# Shaping a helical minibinder against RuvA

How does a small protein grip a surface where hydrophobic side chains sit among charged ones? It must cover the oily patches while leaving the charges either solvated or paired. That is the problem posed by RuvA, a subunit of the Holliday junction branch migration complex, here from Candidatus Azambacteria.

The target sequence, possibly a single domain: MISRLKGILETKAEKYVIMDIGGIGFKVFVSAATLENLPAAGQSATLHTHLNVREDALELYGFLTQEELNFFELLITVSGVGPRVALGVLSIAPVKTLAPAIARGEVEFLTKVSGIGTKIAQKIILELKDKIIKLGFEAGEAATLEDYEVIDALIGLGYTPSQARRAVRNLPKEIKGVEKRIKEALKTLGK

The starting binder, 63 residues forming two helices and a connecting loop: MEELFRRVLRRYLRYAANYDRRMRRLVNGDFDERVFRRLRREYRRRVRRFKRRLMRLLREMEQ

In silico complex, binder last:
Amino acid sequence: MISRLKGILETKAEKYVIMDIGGIGFKVFVSAATLENLPAAGQSATLHTHLNVREDALELYGFLTQEELNFFELLITVSGVGPRVALGVLSIAPVKTLAPAIARGEVEFLTKVSGIGTKIAQKIILELKDKIIKLGFEAGEAATLEDYEVIDALIGLGYTPSQARRAVRNLPKEIKGVEKRIKEALKTLGK
Amino acid sequence: MEELFRRVLRRYLRYAANYDRRMRRLVNGDFDERVFRRLRREYRRRVRRFKRRLMRLLREMEQ
């Protein structure tokens, strides 16, 4: 729903910022790394956002890059990993470090995060290792989680991850549904 | 033709998901390399057949 905010940084607190967009103050939770890389209060900033909807709350989580947002959204798909824990993961290292570590099955970095014990760290590795590779996080070409099912299906049929990601990226935006998107991608790839 | 393509595609997707679950269980349980290699070879053969059938149906639908 709210995917990006551009405005004036009004407040930088320990775990969030307030962004002023046309007189509306948005509270946006951010990682410690993001806070360190944001400009001073009073300056303009742009954050890519995730709206977390709960029965009793609406929460915005903010990121400097689309890649970070995509990785955050991937992390929270894992049972036991909520938005706060996922921000913790992104606070310990950049995506370009975290993604290869997960792809190799390295759990040590993850257990350093408050709220991530050995069992949750192993679950993250089990569930995300292949997705990180297939979505292209290691190559700096990360696709969105929404494209994963289509990309995975194409890779399973024998296309390279790069071929699959490119085919999906080039699909007309009006084509909706996993089956229709696979069909259209196959037409392109079958040439 | 279009309905047949969709049914074949759904069958492939279901088969791939089941294979992935089986392989995860095998790796996390009493791992046997011979079983692993056999299942992977069977999977590769069946997926190639799915691909050929899907691509044939796509070509026929263009006609």
């Amino acid at each position: 729903m709210i995917s990006r905010l551009k405005g004036i940084l009004e407040t930088k607190a320990e775990k969030y910022v307030i962004m002023d967009i046309g007189g509306i103050g948005f509270k946006v939770f951010v990682s410690a790394a993001t806070l360190e890389n944001l400009p001073a209060a009073g300056q303009s900033a742009t954050l890519h956002t995730h709206l977390n909807v709960r029965e009793d709350a609406l929460e915005l989580y903010g990121f400097l890059t689309q890649e970070e947002l995509n990785f955050f959204e991937l992390l929270i798909t894992v049972s036991g990993v909520g938005p706060r824990v996922a921000l913790g993961v992104l606070s310990i290292a950049p995506v370009k470090t975290l993604a290869p570590a997960i792809a190799r099955g390295e759990v040590e970095f993850l257990t350093k995060v408050s709220g991530i014990g050995t069992k949750i760290a192993q679950k993250i590795i089990l569930e995300l290792k292949d997705k990180i590779i297939k979505l292209g996080f290691e190559a700096g070409e990360a696709a969105t989680l929404e494209d994963y099912e289509v990309i995975d299906a194409l890779i399973g049929l024998g296309y390279t991850p790069s071929q699959a990601r490119r085919a999906v990226r080039n699909l007309p935006k009006e084509i909706k549904g996993v089956e229709k998107r696979i069909k259209e991608a196959l037409k392109t790839l079958g040439k | 033709m279009e309905e047949l393509f969709r049914r074949v595609l759904r069958r492939y997707l279901r088969y791939a998901a089941n294979y992935d679950r089986r392989m995860r269980r095998l790796v996390n349980g009493d791992f046997d390399e011979r079983v692993f290699r056999r299942l992977r070879r069977e999977y590769r053969r069946r997926v190639r057949r799915f691909k050929r059938r899907l691509m044939r149906l796509l070509r026929e639908m263009e006609q």

All structures and binding effects here are computed predictions, with no experiment behind them.

Initially, the binder's Phe5, Leu9, Tyr12 and Leu13 in helix 1, with Val47, Lys51, Leu54, Met55 and Leu58 in helix 2, cover the surface around RuvA's Leu157, Ile182 and Leu186. The binder's Glu2 and Arg10 form salt bridges with target Lys183 and Glu179, respectively. Each mutant carries substitutions in the incumbent, the best binder so far, and is compared with it.

## 1. F31W/L54M

What happens when F31W/L54M enlarges a loop aromatic and makes a helix 2 side chain more flexible? Predicted affinity is essentially unchanged, and the starting design stays. Neither ring at position 31 touches RuvA consistently, while methionine rests on target Leu157 as leucine did.

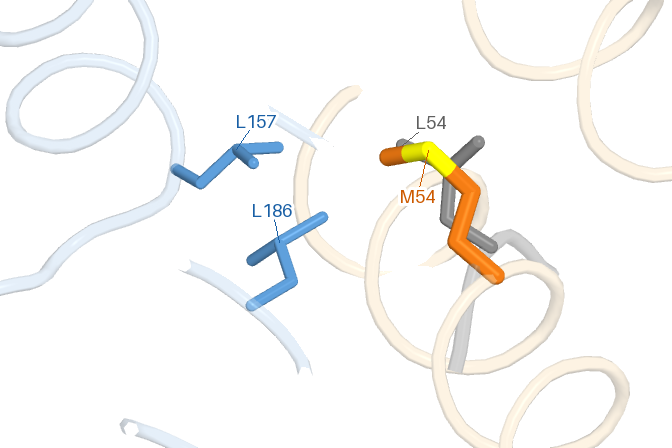
L54M beside Leu157 and Leu186, with the old side chain gray, the new one orange and target residues blue. Throughout, dashed lines are the polar contacts of just the one model drawn; the text counts only contacts that most of the models share.

## 2. R10E/L13F/L58V

How does R10E/L13F/L58V fare, reversing a charge and resizing two leucines? Predicted affinity is lower, and the mutant cannot be placed reliably. Glutamate may repel RuvA's Glu179, the arginine's former partner, but packing against target Ile182 and Leu186 could also suffer.

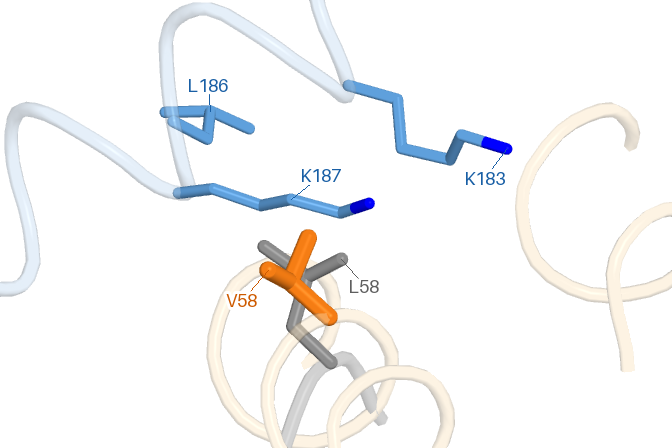
L58V beside target Lys183, Leu186 and Lys187.

## 3. F5Y/L9E/L58V

What if F5Y/L9E/L58V adds polarity to helix 1 and trims helix 2's leucine? The result is far lower predicted affinity, with no dependable binding geometry. The binder's Leu9 lay against RuvA's Glu179 and Ile182, probably a poor setting for an acid, though the other substitutions may contribute.

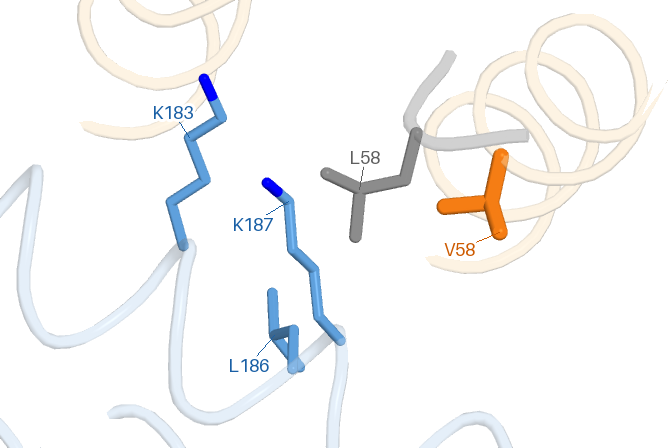
L58V, overlaid on the earlier pose, near target Lys183, Leu186 and Lys187.

## 4. L9F/L54K

Can a ring and a charge replace two leucines, as in L9F/L54K? Predicted affinity is much lower, and the new contacts are uncertain. Phenylalanine may crowd the space beside RuvA's Ile182, while lysine would bring charge to a hydrophobic contact with target Leu157.

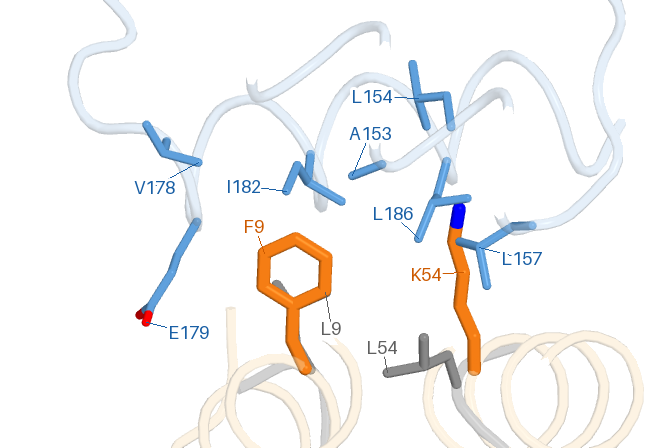
L9F/L54K, overlaid on the earlier pose, with target residues including Leu157, Glu179 and Ile182.

## 5. L54Y/L58R

What do the larger side chains of L54Y/L58R do for helix 2? They give far lower predicted affinity and no trustworthy placement. The leucines covered RuvA's Leu157, Lys183, Leu186 and Lys187. Tyrosine may fit poorly, and arginine may be repelled by those lysines.

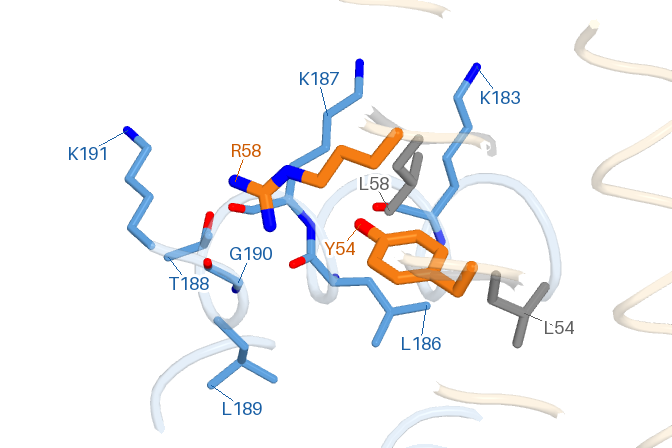
L54Y/L58R, overlaid on the earlier pose, with target residues including Lys183, Leu186 and Lys187.

## 6. R6Q/F31W/R37Y

What follows when R6Q/F31W/R37Y removes an arginine from each helix and revisits the loop tryptophan? Predicted affinity is far higher, making this mutant the incumbent. Position 6 gives up its contact with RuvA's Glu179, but two previously unengaged positions join the interface: Trp31 meets target Thr118, Lys119 and Gln122, and Tyr37 meets that same threonine.

The binder's Met23 and Val27 also settle against target Leu126 and Gln122, respectively, and its Arg24 hydrogen-bonds to the Leu126 backbone. This second patch plausibly explains the gain. Tryptophan cannot take sole credit, since it made no lasting contact in mutant 1.

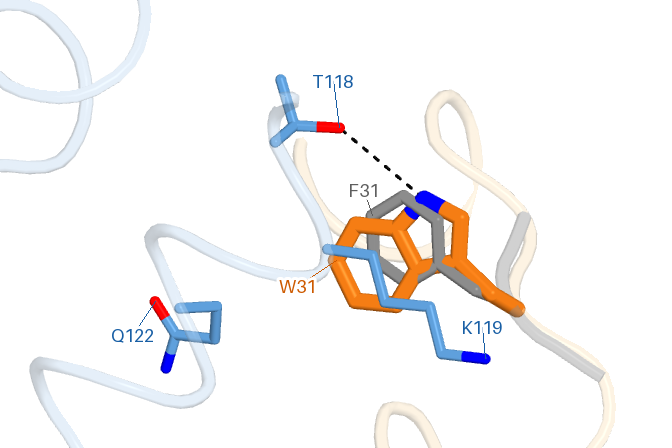
F31W beside target Thr118, Lys119 and Gln122, with the old binder overlaid on the new pose.

## 7. E2D/Y12V

How does helix 1 respond to the shorter side chains of E2D/Y12V? Predicted affinity is much lower, with no settled pose. Valine cannot reproduce the tyrosine's hydrogen bonds to the backbone of RuvA's Ala153 and Leu157, and aspartate may struggle to reach target Lys183.

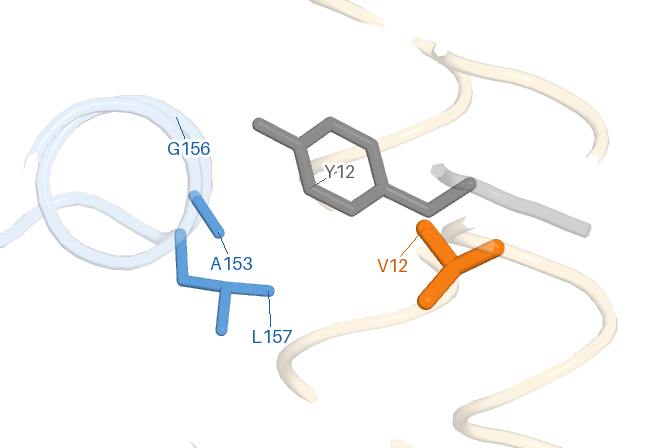
Y12V beside target Ala153, Gly156 and Leu157.

## 8. R10N/N28Q

Do the amides of R10N/N28Q suit helix 1? This mutant has far lower predicted affinity, and its placement is unclear. The binder's Asn28 had no regular partner, so losing the arginine's salt bridge and packing with RuvA's Glu179 seems the likelier cause.

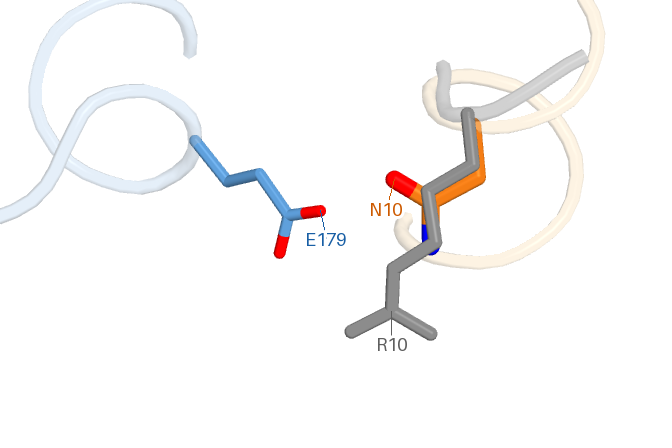
R10N beside target Glu179.

## 9. E2L/R40L/K51H

What comes of replacing three charged residues through E2L/R40L/K51H? Predicted affinity is far lower. Histidine keeps the lysine's packing and adds a hydrogen bond to RuvA's Tyr159, but salt bridges to target Lys183 and Glu108 disappear. The binder's Met23 and Arg24 also release target Leu126. One new bond apparently cannot repay those losses.

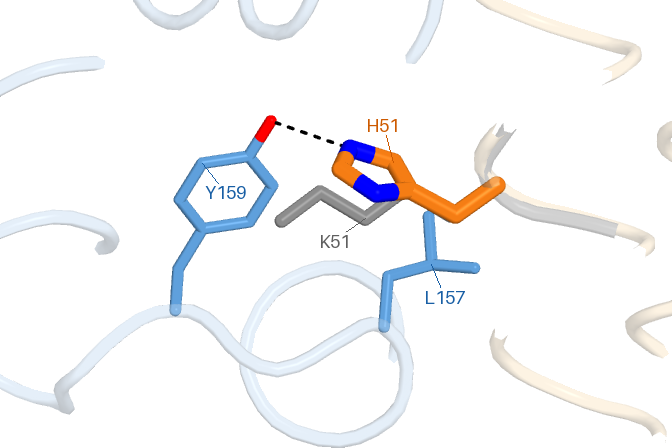
K51H beside target Leu157 and Tyr159.

## 10. R40E/L54M

And if R40E/L54M reverses a helix 2 charge while bringing back methionine? Predicted affinity is higher, and this mutant becomes the incumbent. The contacts do not explain why: a salt bridge with RuvA's Glu108 gives way to neighbouring negative charges, while methionine simply maintains the contact with target Leu157. Neither substitution is tested alone.

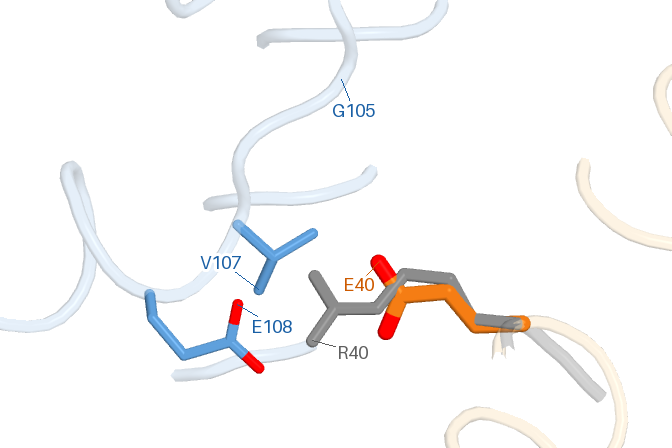
R40E beside target Gly105, Val107 and Glu108.

## 11. R24H/V27K/W31H

What does R24H/V27K/W31H do at the end of helix 1 and in the loop? It leaves predicted affinity lower. All three positions lose their hold on RuvA's stretch from Thr118 to Leu126, and the binder's Met23, Glu33 and Phe36 shed contacts too. The new lysine may be unwelcome beside target Lys123.

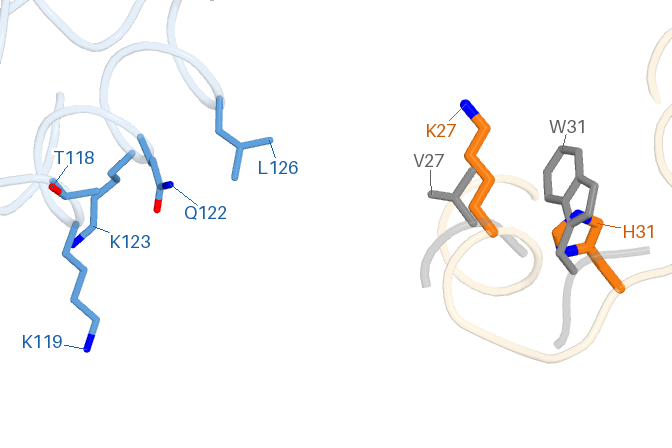
V27K/W31H beside target Thr118, Lys119, Gln122, Lys123 and Leu126.

## 12. F36T/M61F

Does it matter where helix 2 carries a ring, as F36T/M61F moves one along it? Predicted affinity comes out much lower. Threonine loses the phenylalanine's contacts with RuvA's Val107 and Gln122, and the new ring finds no stable partner where methionine grazed target Lys183. Contacts with target Leu126 also go, suggesting a wider loosening.

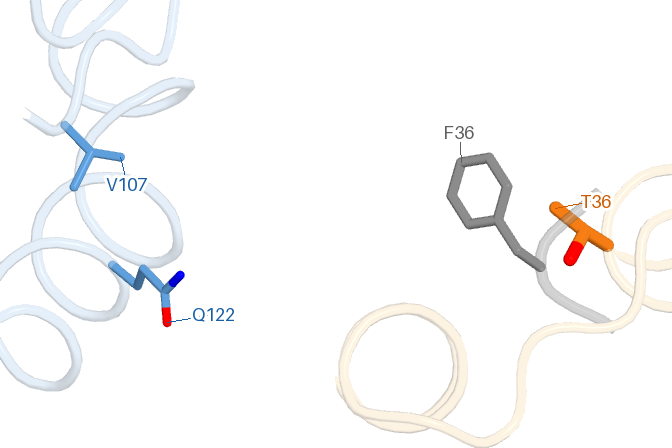
F36T beside target Val107 and Gln122.

## 13. E2L/L58Y

What about E2L/L58Y, near the binder's two ends? Predicted affinity is far lower, and no reliable arrangement emerges. Leucine cannot form the salt bridge with RuvA's Lys183, and tyrosine may be too bulky for the spot beside target Leu186.

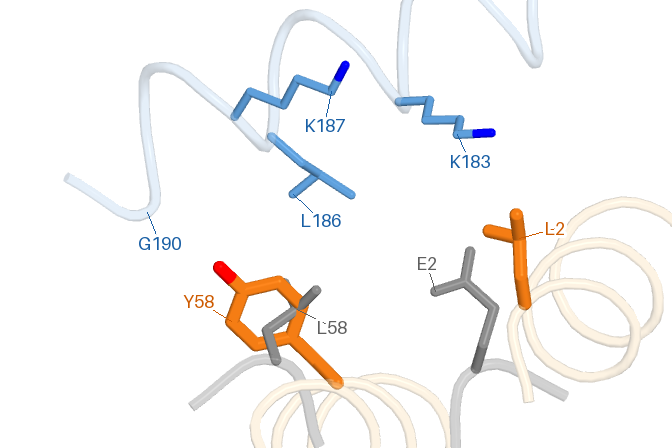
E2L/L58Y beside target Lys183, Leu186, Lys187 and Gly190.

## 14. F5V/R10A

How do the compact side chains of F5V/R10A perform in helix 1? They yield much lower predicted affinity and an uncertain pose. Valine probably covers less of RuvA's Lys183 than the ring did, and alanine cannot pair with target Glu179.

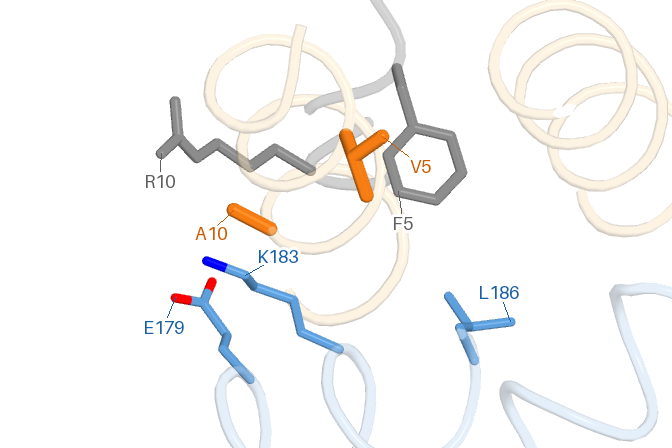
F5V/R10A beside target Glu179, Lys183 and Leu186.

## 15. R24V/E40D/K51E

What if R24V/E40D/K51E makes the binder less positive? Predicted affinity is far lower, with the binding mode unresolved. The arginine had hydrogen-bonded to RuvA's Leu126 backbone, and the lysine lay along target Leu157 and Tyr159. Lost reach may therefore matter alongside charge.

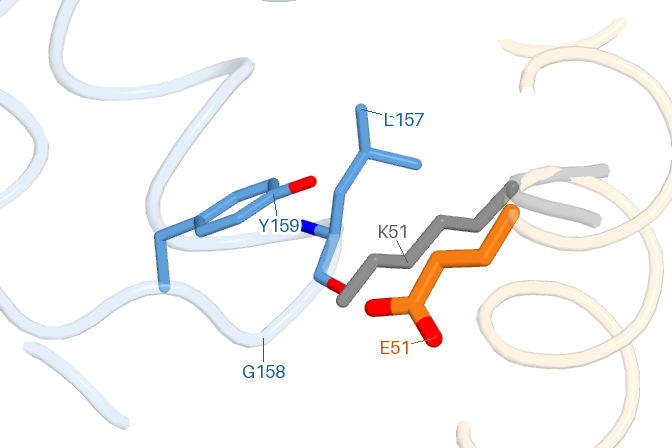
K51E, overlaid on the earlier pose, near target Leu157, Gly158 and Tyr159.

## 16. E2D/Y12V/L58Q

Does an added glutamine, in E2D/Y12V/L58Q, change the verdict on mutant 7's substitutions? Predicted affinity is again far lower, without a convincing pose. The tyrosine that bonded to RuvA's Ala153 is gone, and a polar amide probably suits target Leu186 less than leucine does.

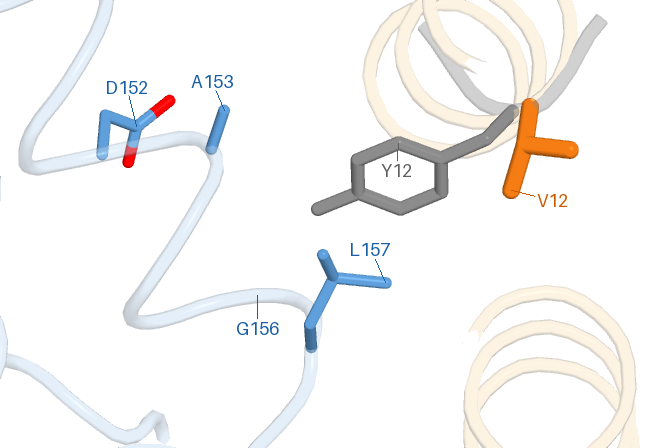
Y12V, overlaid on the earlier pose, near target Asp152, Ala153, Gly156 and Leu157.

## What RuvA asks of a binder

The best design is mutant 10, carrying R6Q/F31W/R37Y/R40E/L54M relative to the start, with far higher predicted affinity and a confidently modelled interface.

Its sequence: MEELFQRVLRRYLRYAANYDRRMRRLVNGDWDERVFYRLEREYRRRVRRFKRRMMRLLREMEQ

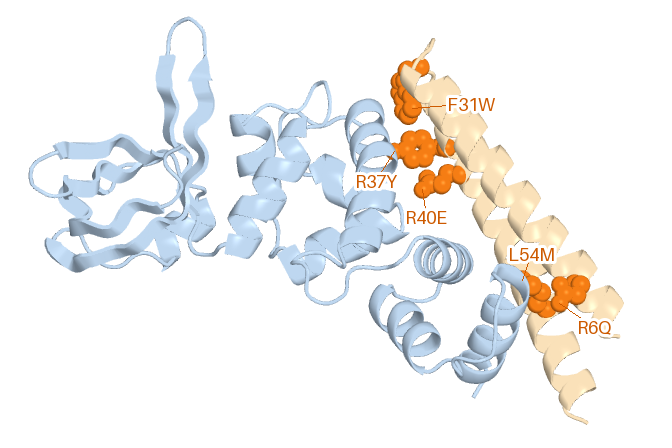
The final complex, with RuvA pale blue, the binder pale orange and side chains that differ from the start as orange spheres.

The predictions favor covering two patches, although substitutions always come in groups, so individual preferences remain inferences. Around RuvA's Leu157, Ile182 and Leu186, they favor moderately sized hydrophobic binder residues: Leu9, Leu13, Leu58 and methionine or leucine at 54. The binder's Phe5 and Lys51 add packing, Tyr12 supplies a ring and a hydrogen bond, and Glu2 and Arg10 pair with the bordering charges.

Around RuvA's Val107 and its Thr118 to Leu126 stretch, they favor the binder's aromatic Trp31, Phe36 and Tyr37, supported by nonpolar Met23 and Val27 and hydrogen-bonding Arg24. A salt bridge from position 40 appears dispensable. The changes to avoid are adding charge or bulk at the central leucine positions, shrinking the interface aromatics, and breaking the salt bridges to RuvA's Glu179 and Lys183.